# Side-chain replacements in a nanobody against a Celeribacter DUF6455 protein

The target, a DUF6455 domain-containing protein from Celeribacter: MTKFGTFDTHAGLVERMASALGADLEEARQRGDGPTEEEARARVYRCISCTEPELCVKFLDAMRETGVPARAAPPYCRNKTDLERLASG

The starting nanobody (VHH): QLQLVESGGGLVQAGGSLRLSCTASGRADAMGWFRQGPGKEREFVALIHLDNGITYYADSVKGRFTISRDNAKNTLYLQMNSLKSEDTAVYYCAAYTFGSSFYEFQDYWGKGTRVTVSS

In silico complex, binder last:
């Protein structure tokens, strides 16, 4: 059962969304482009406040099945601008 | 262990108002409300950051619900106005704490308070 609102669930969703966009959060961190602890927490809080978490999971599952990076995050994603910027860098 | 106790739930007619309270046994970095309606998944309602006051609301409650807090009492409030039948749910208080590392995080949950909005 999906436990929307828990930190672990949304930390995972943030990582999955970054990966779906073609970003590697761990590689960015190792390059010195990774988030500060504050930035990492902010991403998770934005995701916790998502209004469409069920649509988010469906989107991420579909992207995993295709194996092709998405061109954009869904419009409801509160991390859209932040993660798209990271993926384009 | 941070404990959260919700109160203020009850039966109210559509168009009415209700205020929920959540008292925390200790300090939290953010607090919020989730709800679970009959046959639905738990969904986000509102969140407030306790250090800077930044708030988030679900689109379905914007303009009707207000989250606020009393730091001195470690108490979170949800003012619910213009209630609709679709607001019927068990409302859960959530609290979040962080250490100095991203991996030192905890989320805590109350047992919930039931809100029923009758037509």
């Amino acid at each position: 059962m999906t436990k929307f609102g828990t930190f672990d669930t949304h930390a995972g969703l943030v990582e999955r969304m970054a990966s779906a966009l073609g970003a590697d959060l761990e590689e960015a961190r190792q390059r010195g482009d990774g988030p500060t602890e504050e930035e990492a927490r902010a991403r998770v809080y934005r995701c916790i406040s998502c209004t469409e978490p069920e649509l988010c999971v469906k989107f991420l599952d579909a992207m995993r099945e295709t194996g092709v990076p998405a061109r954009a995050a869904p419009p409801y994603c509160r991390n859209k601008t932040d993660l798209e910027r990271l993926a384009s860098g | 262990q941070l404990q959260l106790v919700e109160s203020g739930g009850g039966l109210v007619q559509a168009g009415g108002s209700l205020r929920l309270s959540c008292t925390a046994s200790g300090r939290a970095d953010a607090m919020g409300w989730f709800r679970q309606g009959p046959g639905k998944e738990r969904e986000f309602v509102a969140l407030i950051h306790l250090d800077n006051g930044i708030t988030y609301y679900a689109d379905s409650v914007k303009g009707r619900f207000t989250i606020s807090r009393d730091n001195a009492k470690n108490t979170l409030y949800l003012q619910m106005n213009s209630l609709k039948s679709e607001d019927t749910a068990v409302y859960y208080c959530a609290a979040y704490t962080f250490g100095s590392s991203f991996y030192e995080f905890q989320d805590y949950w109350g047992k919930g308070t039931r809100v029923t909005v009758s037509s």

The site joined the target's N-terminal Phe4 to Phe7 with a helix bearing Glu37, Arg41, Tyr45, Ile48 and Ser49, and extended to Arg78 in a loop. The binder's CDR3 loop reached both the N-terminal stretch and the helix, while binder Ala30, Leu47 and His49 gathered around target Tyr45.

Every structure, gain, loss and tie described here was computed rather than measured. Each variant was made from and compared with the working design, the best so far, which was initially the starting nanobody.

## Tyr96Phe/Phe105Ile

Tyr96Phe/Phe105Ile greatly underperformed in silico. Binder Tyr96 had hydrogen-bonded to the backbone of target Gly5, and binder Phe105 had rested against target Phe7. The variant lacked one hydroxyl and one aromatic ring and could not be placed reliably on the target, but the pairing hid which loss mattered.

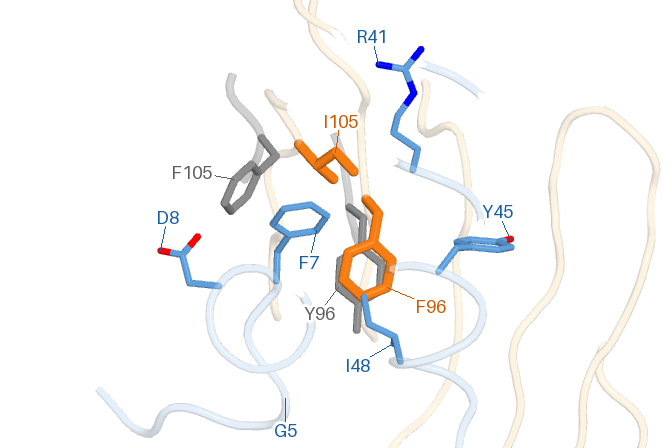
Tyr96Phe/Phe105Ile near target Gly5, Phe7, Tyr45 and Ile48, with old side chains gray, new ones orange and target residues blue. Here and below, any dashes link polar atoms that lie close in one sampled model; the text follows the consensus of the predictions, so the two can differ.

## Tyr96Thr/Asp107Asn

The calculation strongly disfavored Tyr96Thr/Asp107Asn. Threonine offered less reach than the binder tyrosine that had met target Tyr45 and Ile48. Asparagine neutralized binder Asp107, which had touched target Thr6 and hydrogen-bonded to the target's Phe7 backbone. No dependable complex emerged to show new contacts.

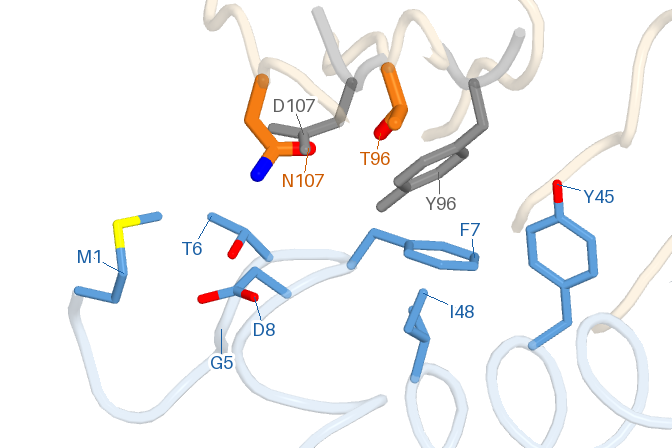
Tyr96Thr/Asp107Asn beside target Gly5, Thr6, Phe7, Tyr45 and Ile48.

## Tyr96Ala

Tyr96Ala scored about level with the working design and was not kept. Alanine gave up the tyrosine's contacts and touched target Phe7 as the binder shifted. Binder Ala30 also reached Phe7, while binder Phe102 lost that contact and its backbone hydrogen bond to target Glu37. The new packing may have offset the losses.

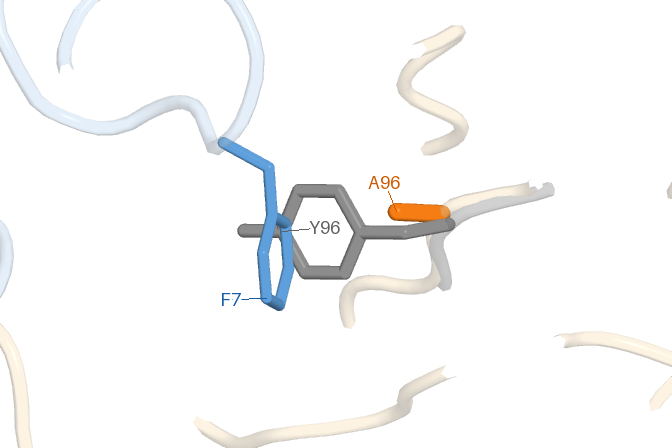
Tyr96Ala beside target Phe7, with the old binder superimposed on the new pose.

## Ala30Ile/His49Trp

Ala30Ile/His49Trp was far inferior by the score. Both original binder residues had lain against target Tyr45, and both replacements added bulk. Crowding around that ring was a plausible cause, although the modelled complex was too uncertain to confirm it.

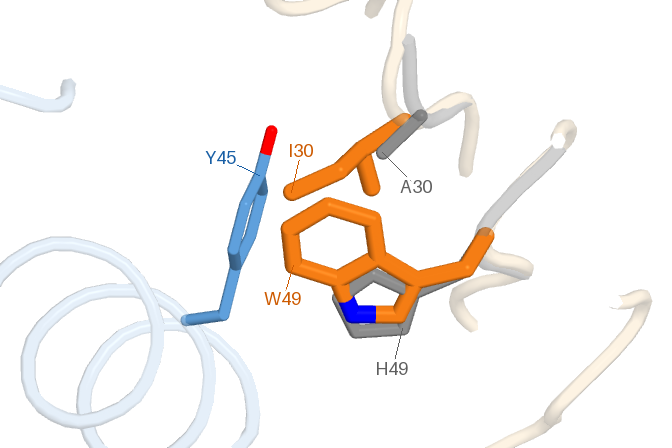
Ala30Ile/His49Trp around target Tyr45, with the variant overlaid on the earlier pose.

## Asp107Thr

Asp107Thr outperformed the working design in silico and took its place. Threonine preserved the contact with target Thr6 and the hydrogen bond to the target's Phe7 backbone, suggesting that a small neutral side chain could do this job without the cost of partly burying a charge.

Elsewhere, binder Phe102 gained packing against target Glu37, and binder Lys62 approached the similarly charged target Arg78. Binder Arg42 lost its hydrogen bond to the target's Phe4 backbone, and binder Trp109 parted from Thr6.

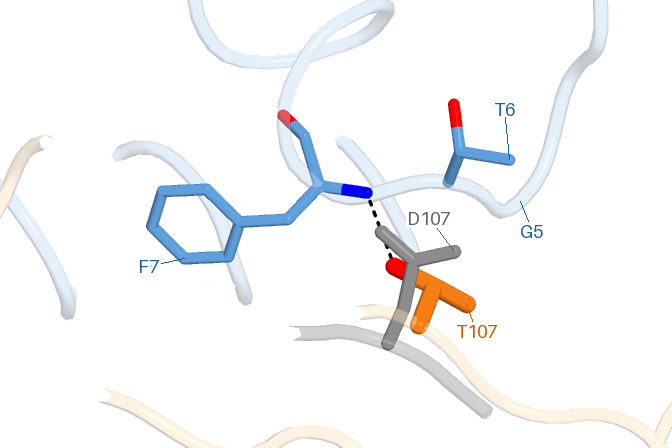
Asp107Thr alongside target Gly5, Thr6 and Phe7.

## Phe102Met/Thr107Leu

The predicted effect of Phe102Met/Thr107Leu was sharply negative. Binder Phe102 had nestled among target Phe7, Glu37, Ala40, Arg41 and Val44, a surface that flexible methionine might cover less well. Leucine had no hydroxyl to offer the Phe7 backbone. Either change could have explained why the binder found no convincing position.

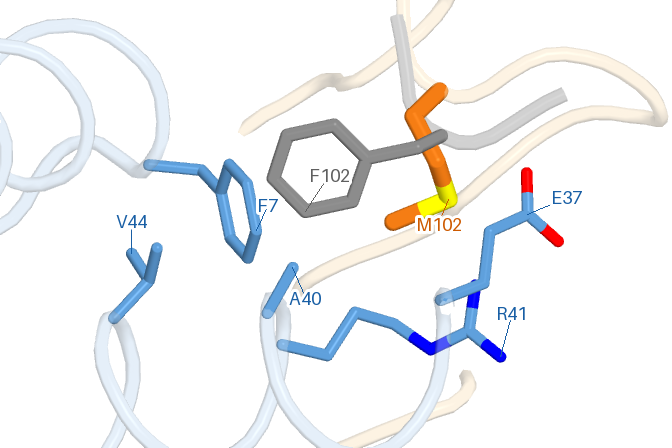
Phe102Met, overlaid on the earlier pose, among target Phe7, Glu37, Ala40, Arg41 and Val44.

## Ser101Gly/Phe102Val

Ser101Gly/Phe102Val underperformed in silico. Binder Ser101 had only grazed target Glu37, whereas binder Phe102 had bridged target Phe7 and the helix. Neither new residue held a lasting contact, and binder Phe105 lost touch with target Asp8. Valine was probably too short, though glycine may also have loosened the loop.

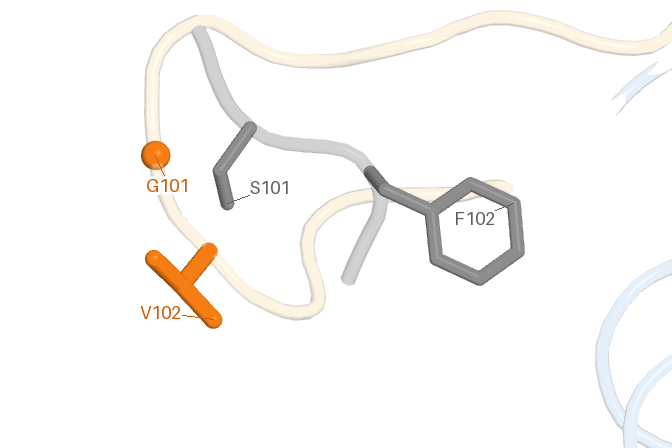
Ser101Gly/Phe102Val, with the old binder superimposed on the new pose and no target residue near enough to draw.

## Phe105Ile/Thr107Asn

Phe105Ile/Thr107Asn was heavily disfavored by the calculation. Branched isoleucine replaced the flat binder ring that had met target Phe7 and Asp8, and asparagine altered the polar group facing the Phe7 backbone. Both disturbed the same small patch, and with the binder's placement unresolved, their effects could not be separated.

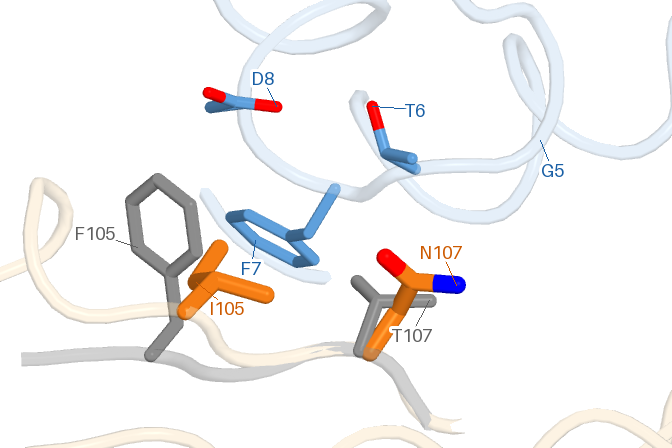
Phe105Ile/Thr107Asn, overlaid on the earlier pose, beside target Gly5 through Asp8.

## Tyr56Arg/Phe102Met

By the score, Tyr56Arg/Phe102Met was much inferior. Binder Tyr56 had leaned on target Arg46 and Ser49, so arginine there risked charge repulsion. Methionine again removed the binder ring between target Phe7 and the helix. The prediction gave no trustworthy geometry for testing either explanation.

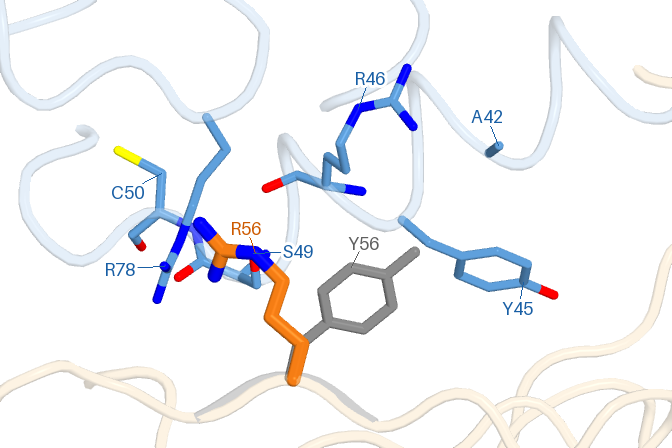
Tyr56Arg, overlaid on the earlier pose, near target Tyr45, Arg46, Ser49 and Arg78.

## His49Glu/Phe105Tyr

His49Glu/Phe105Tyr had a positive predicted effect and joined Asp107Thr in the working design. Binder Tyr105 retained the packing against target Phe7 and Asp8 and added a hydrogen bond to Asp8, a natural pairing of hydroxyl and carboxylate. Binder Glu49 met target Tyr45, as histidine had.

Binder Asp59 also formed a salt bridge with target Arg78, and binder Phe44 reached target Ile48, while binder Tyr96 left Tyr45. The new hydrogen bond was an attractive explanation, but neither replacement was tested alone.

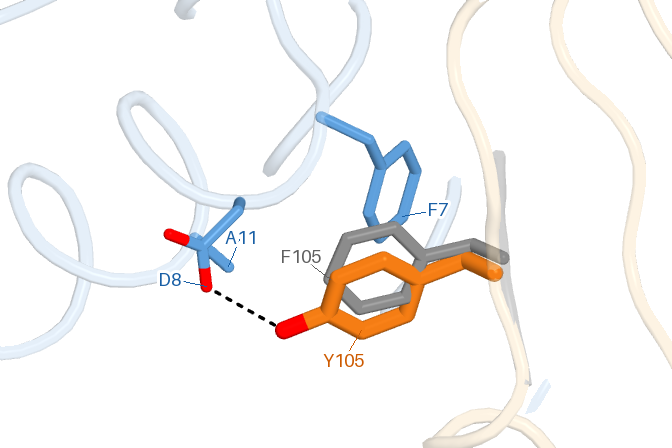
Phe105Tyr beside target Phe7, Asp8 and Ala11.

## Tyr56Pro

Tyr56Pro underperformed by a wide margin in silico. The binder tyrosine had covered target Tyr45, Arg46 and Ser49. Proline lacks both that broad ring and a backbone amide hydrogen, so lost packing or a distorted strand could have accounted for the poorly defined complex.

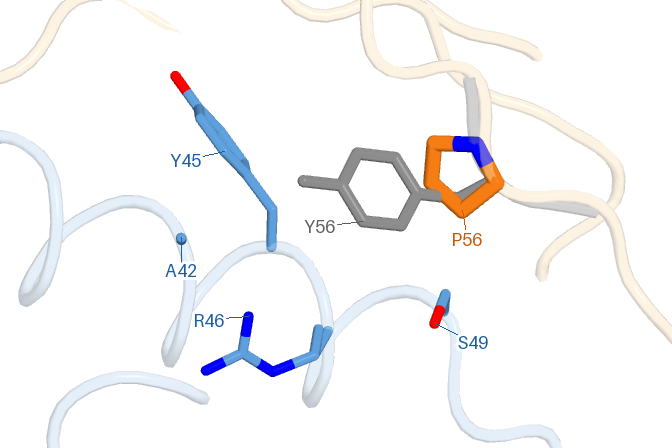
Tyr56Pro, overlaid on the earlier pose, facing target Ala42, Tyr45, Arg46 and Ser49.

## Glu49Lys/Ser101Arg

The calculation disfavored Glu49Lys/Ser101Arg. Binder Lys49 still touched target Tyr45, which binder Tyr96 also regained, and binder Arg101, like serine, had no regular partner. These contacts did not explain the decline. Added positive charge may have been unwelcome near a helix carrying target Arg41 and Arg46.

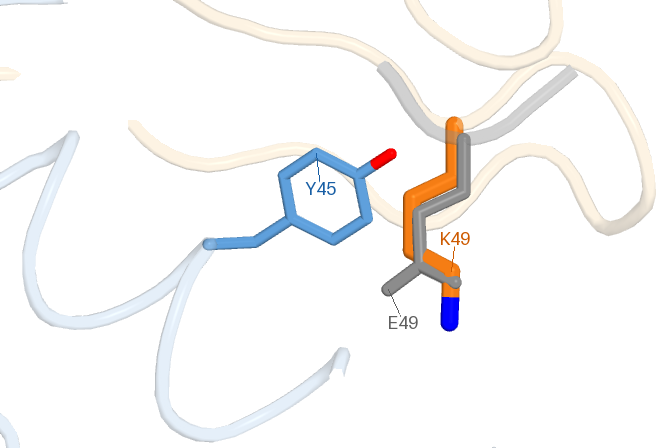
Glu49Lys next to target Tyr45.

## Tyr103Pro

For Tyr103Pro, the predicted effect was large and negative. Binder Tyr103 had made no persistent target contact, yet the variant had no credible docked arrangement. Proline may have bent CDR3, or the lost ring may have supported the loop that presented binder Phe102 and Tyr105.

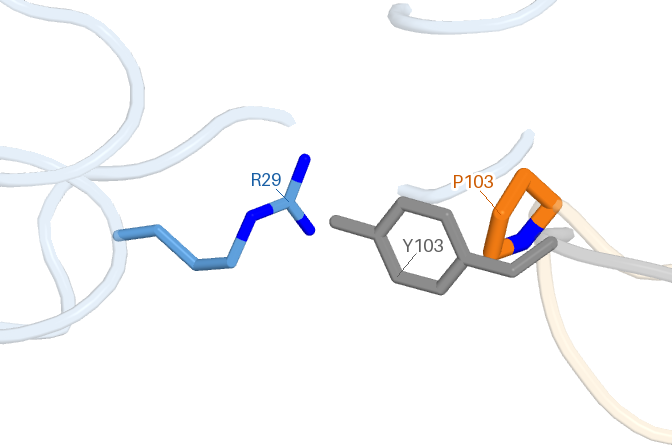
Tyr103Pro with target Arg29.

## Tyr96Phe

Tyr96Phe on its own proved far inferior by the score. Binder Tyr96 had contacted target Phe7 and Ile48 and hydrogen-bonded to the target's Gly5 backbone. Removing only its hydroxyl left the binding mode uncertain. A ring here apparently needed that polar anchor, whereas the much smaller alanine may earlier have allowed repacking.

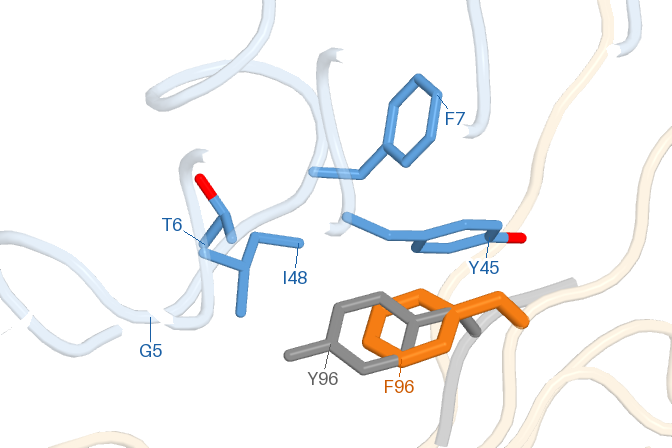
Tyr96Phe among target Gly5, Thr6, Phe7, Tyr45 and Ile48.

## Leu50Trp/Phe102Tyr

Leu50Trp/Phe102Tyr was essentially neutral in silico and was not carried forward. Binder position 50 had no consistent target contact before or after. Binder Tyr102 met target Phe7, Glu37, Ala40 and Arg41 just as phenylalanine had, suggesting that the ring mattered and the hydroxyl added little.

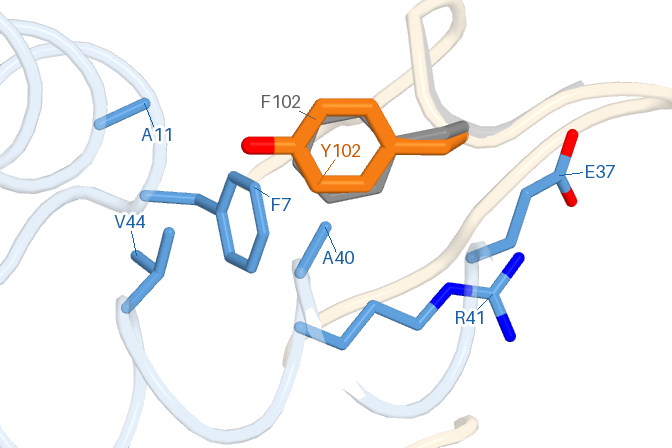
Phe102Tyr among target Phe7, Glu37, Ala40 and Arg41.

## Glu49Ile/Phe98Asp

Glu49Ile/Phe98Asp roughly tied with the working design by the score and was set aside. Binder Ile49 stayed against target Tyr45, but binder Asp98 abandoned the ring's contacts with target Phe7, Arg41 and Tyr45. The salt bridge to target Arg78 also disappeared. Binder Tyr105 gained packing and a hydrogen bond with Arg41, perhaps compensating.

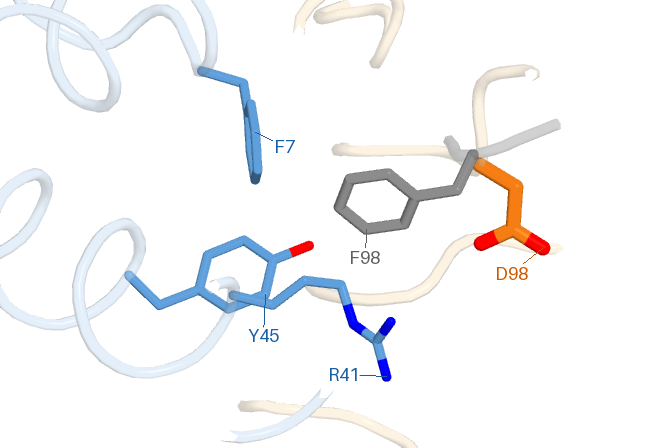
Phe98Asp near target Phe7, Arg41 and Tyr45.

## Tyr96Asn

Tyr96Asn was strongly disfavored by the calculation, and no reliable interface emerged. Although polar, asparagine was probably too short to reproduce the binder tyrosine's bond to target Gly5, and less suited than alanine to the nonpolar surroundings of target Phe7 and Ile48.

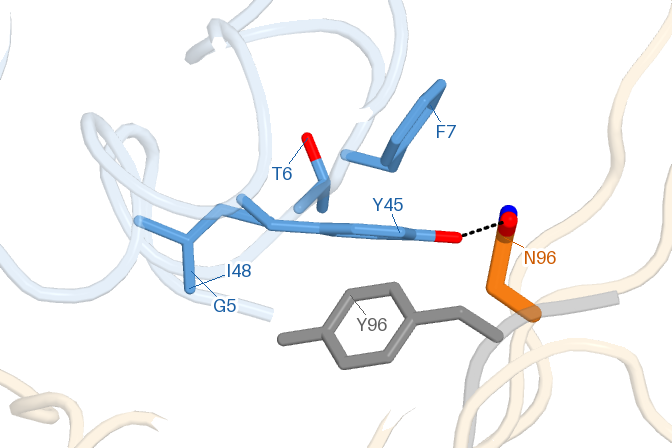
Tyr96Asn with target Gly5, Phe7, Tyr45 and Ile48.

## Ser101His/Thr107Phe

Ser101His/Thr107Phe severely underperformed in silico. Binder Ser101 had lacked a stable partner, while binder Thr107 had fitted against target Thr6 and the Phe7 backbone. Bulky phenylalanine, with no side-chain hydrogen bond to offer, was the likelier cause, but the replacements came together and the binder's position remained undetermined.

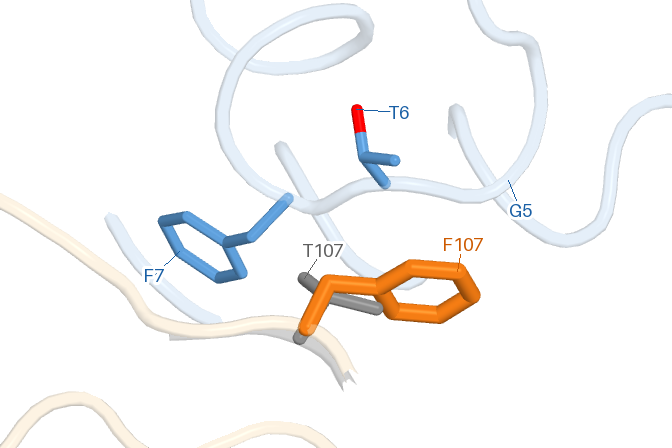
Thr107Phe, overlaid on the earlier pose, against target Gly5, Thr6 and Phe7.

## His49Glu/Phe105Tyr/Asp107Thr together

The best design overall carried His49Glu/Phe105Tyr/Asp107Thr. It was far superior to the start by the score, and its interface was predicted with confidence.

Its sequence: QLQLVESGGGLVQAGGSLRLSCTASGRADAMGWFRQGPGKEREFVALIELDNGITYYADSVKGRFTISRDNAKNTLYLQMNSLKSEDTAVYYCAAYTFGSSFYEYQTYWGKGTRVTVSS

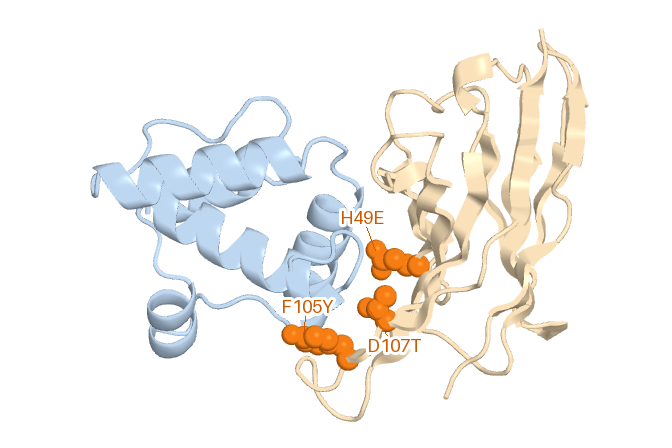
The whole final complex, with the target pale blue, the binder pale orange and the His49Glu/Phe105Tyr/Asp107Thr side chains as orange spheres.

## What this target wants from a binder

The predictions favored aromatic packing around target Phe7, with hydrogen bonds along the same stretch. On the binder, that meant Tyr96 reaching the target's Gly5 backbone, a small neutral Thr107 at the Phe7 backbone, and Tyr105 pairing with target Asp8, a gain seen only alongside binder Glu49. Along the helix, they favored phenylalanine or tyrosine at binder position 102 and retaining binder Tyr56.

Binder position 49 met target Tyr45 with several kinds of side chain, and binder Phe98 appeared replaceable, at least together with Glu49Ile.

The predictions argued against proline at binder positions 56 and 103, and against phenylalanine or asparagine at 96, where alanine broke even in a shifted pose. Less certainly, because the evidence came from paired replacements, they discouraged large hydrophobic residues at 107, losing the rings at 102 or 105, added bulk at 30 and 49, and positive charge at 49, 56 or 101.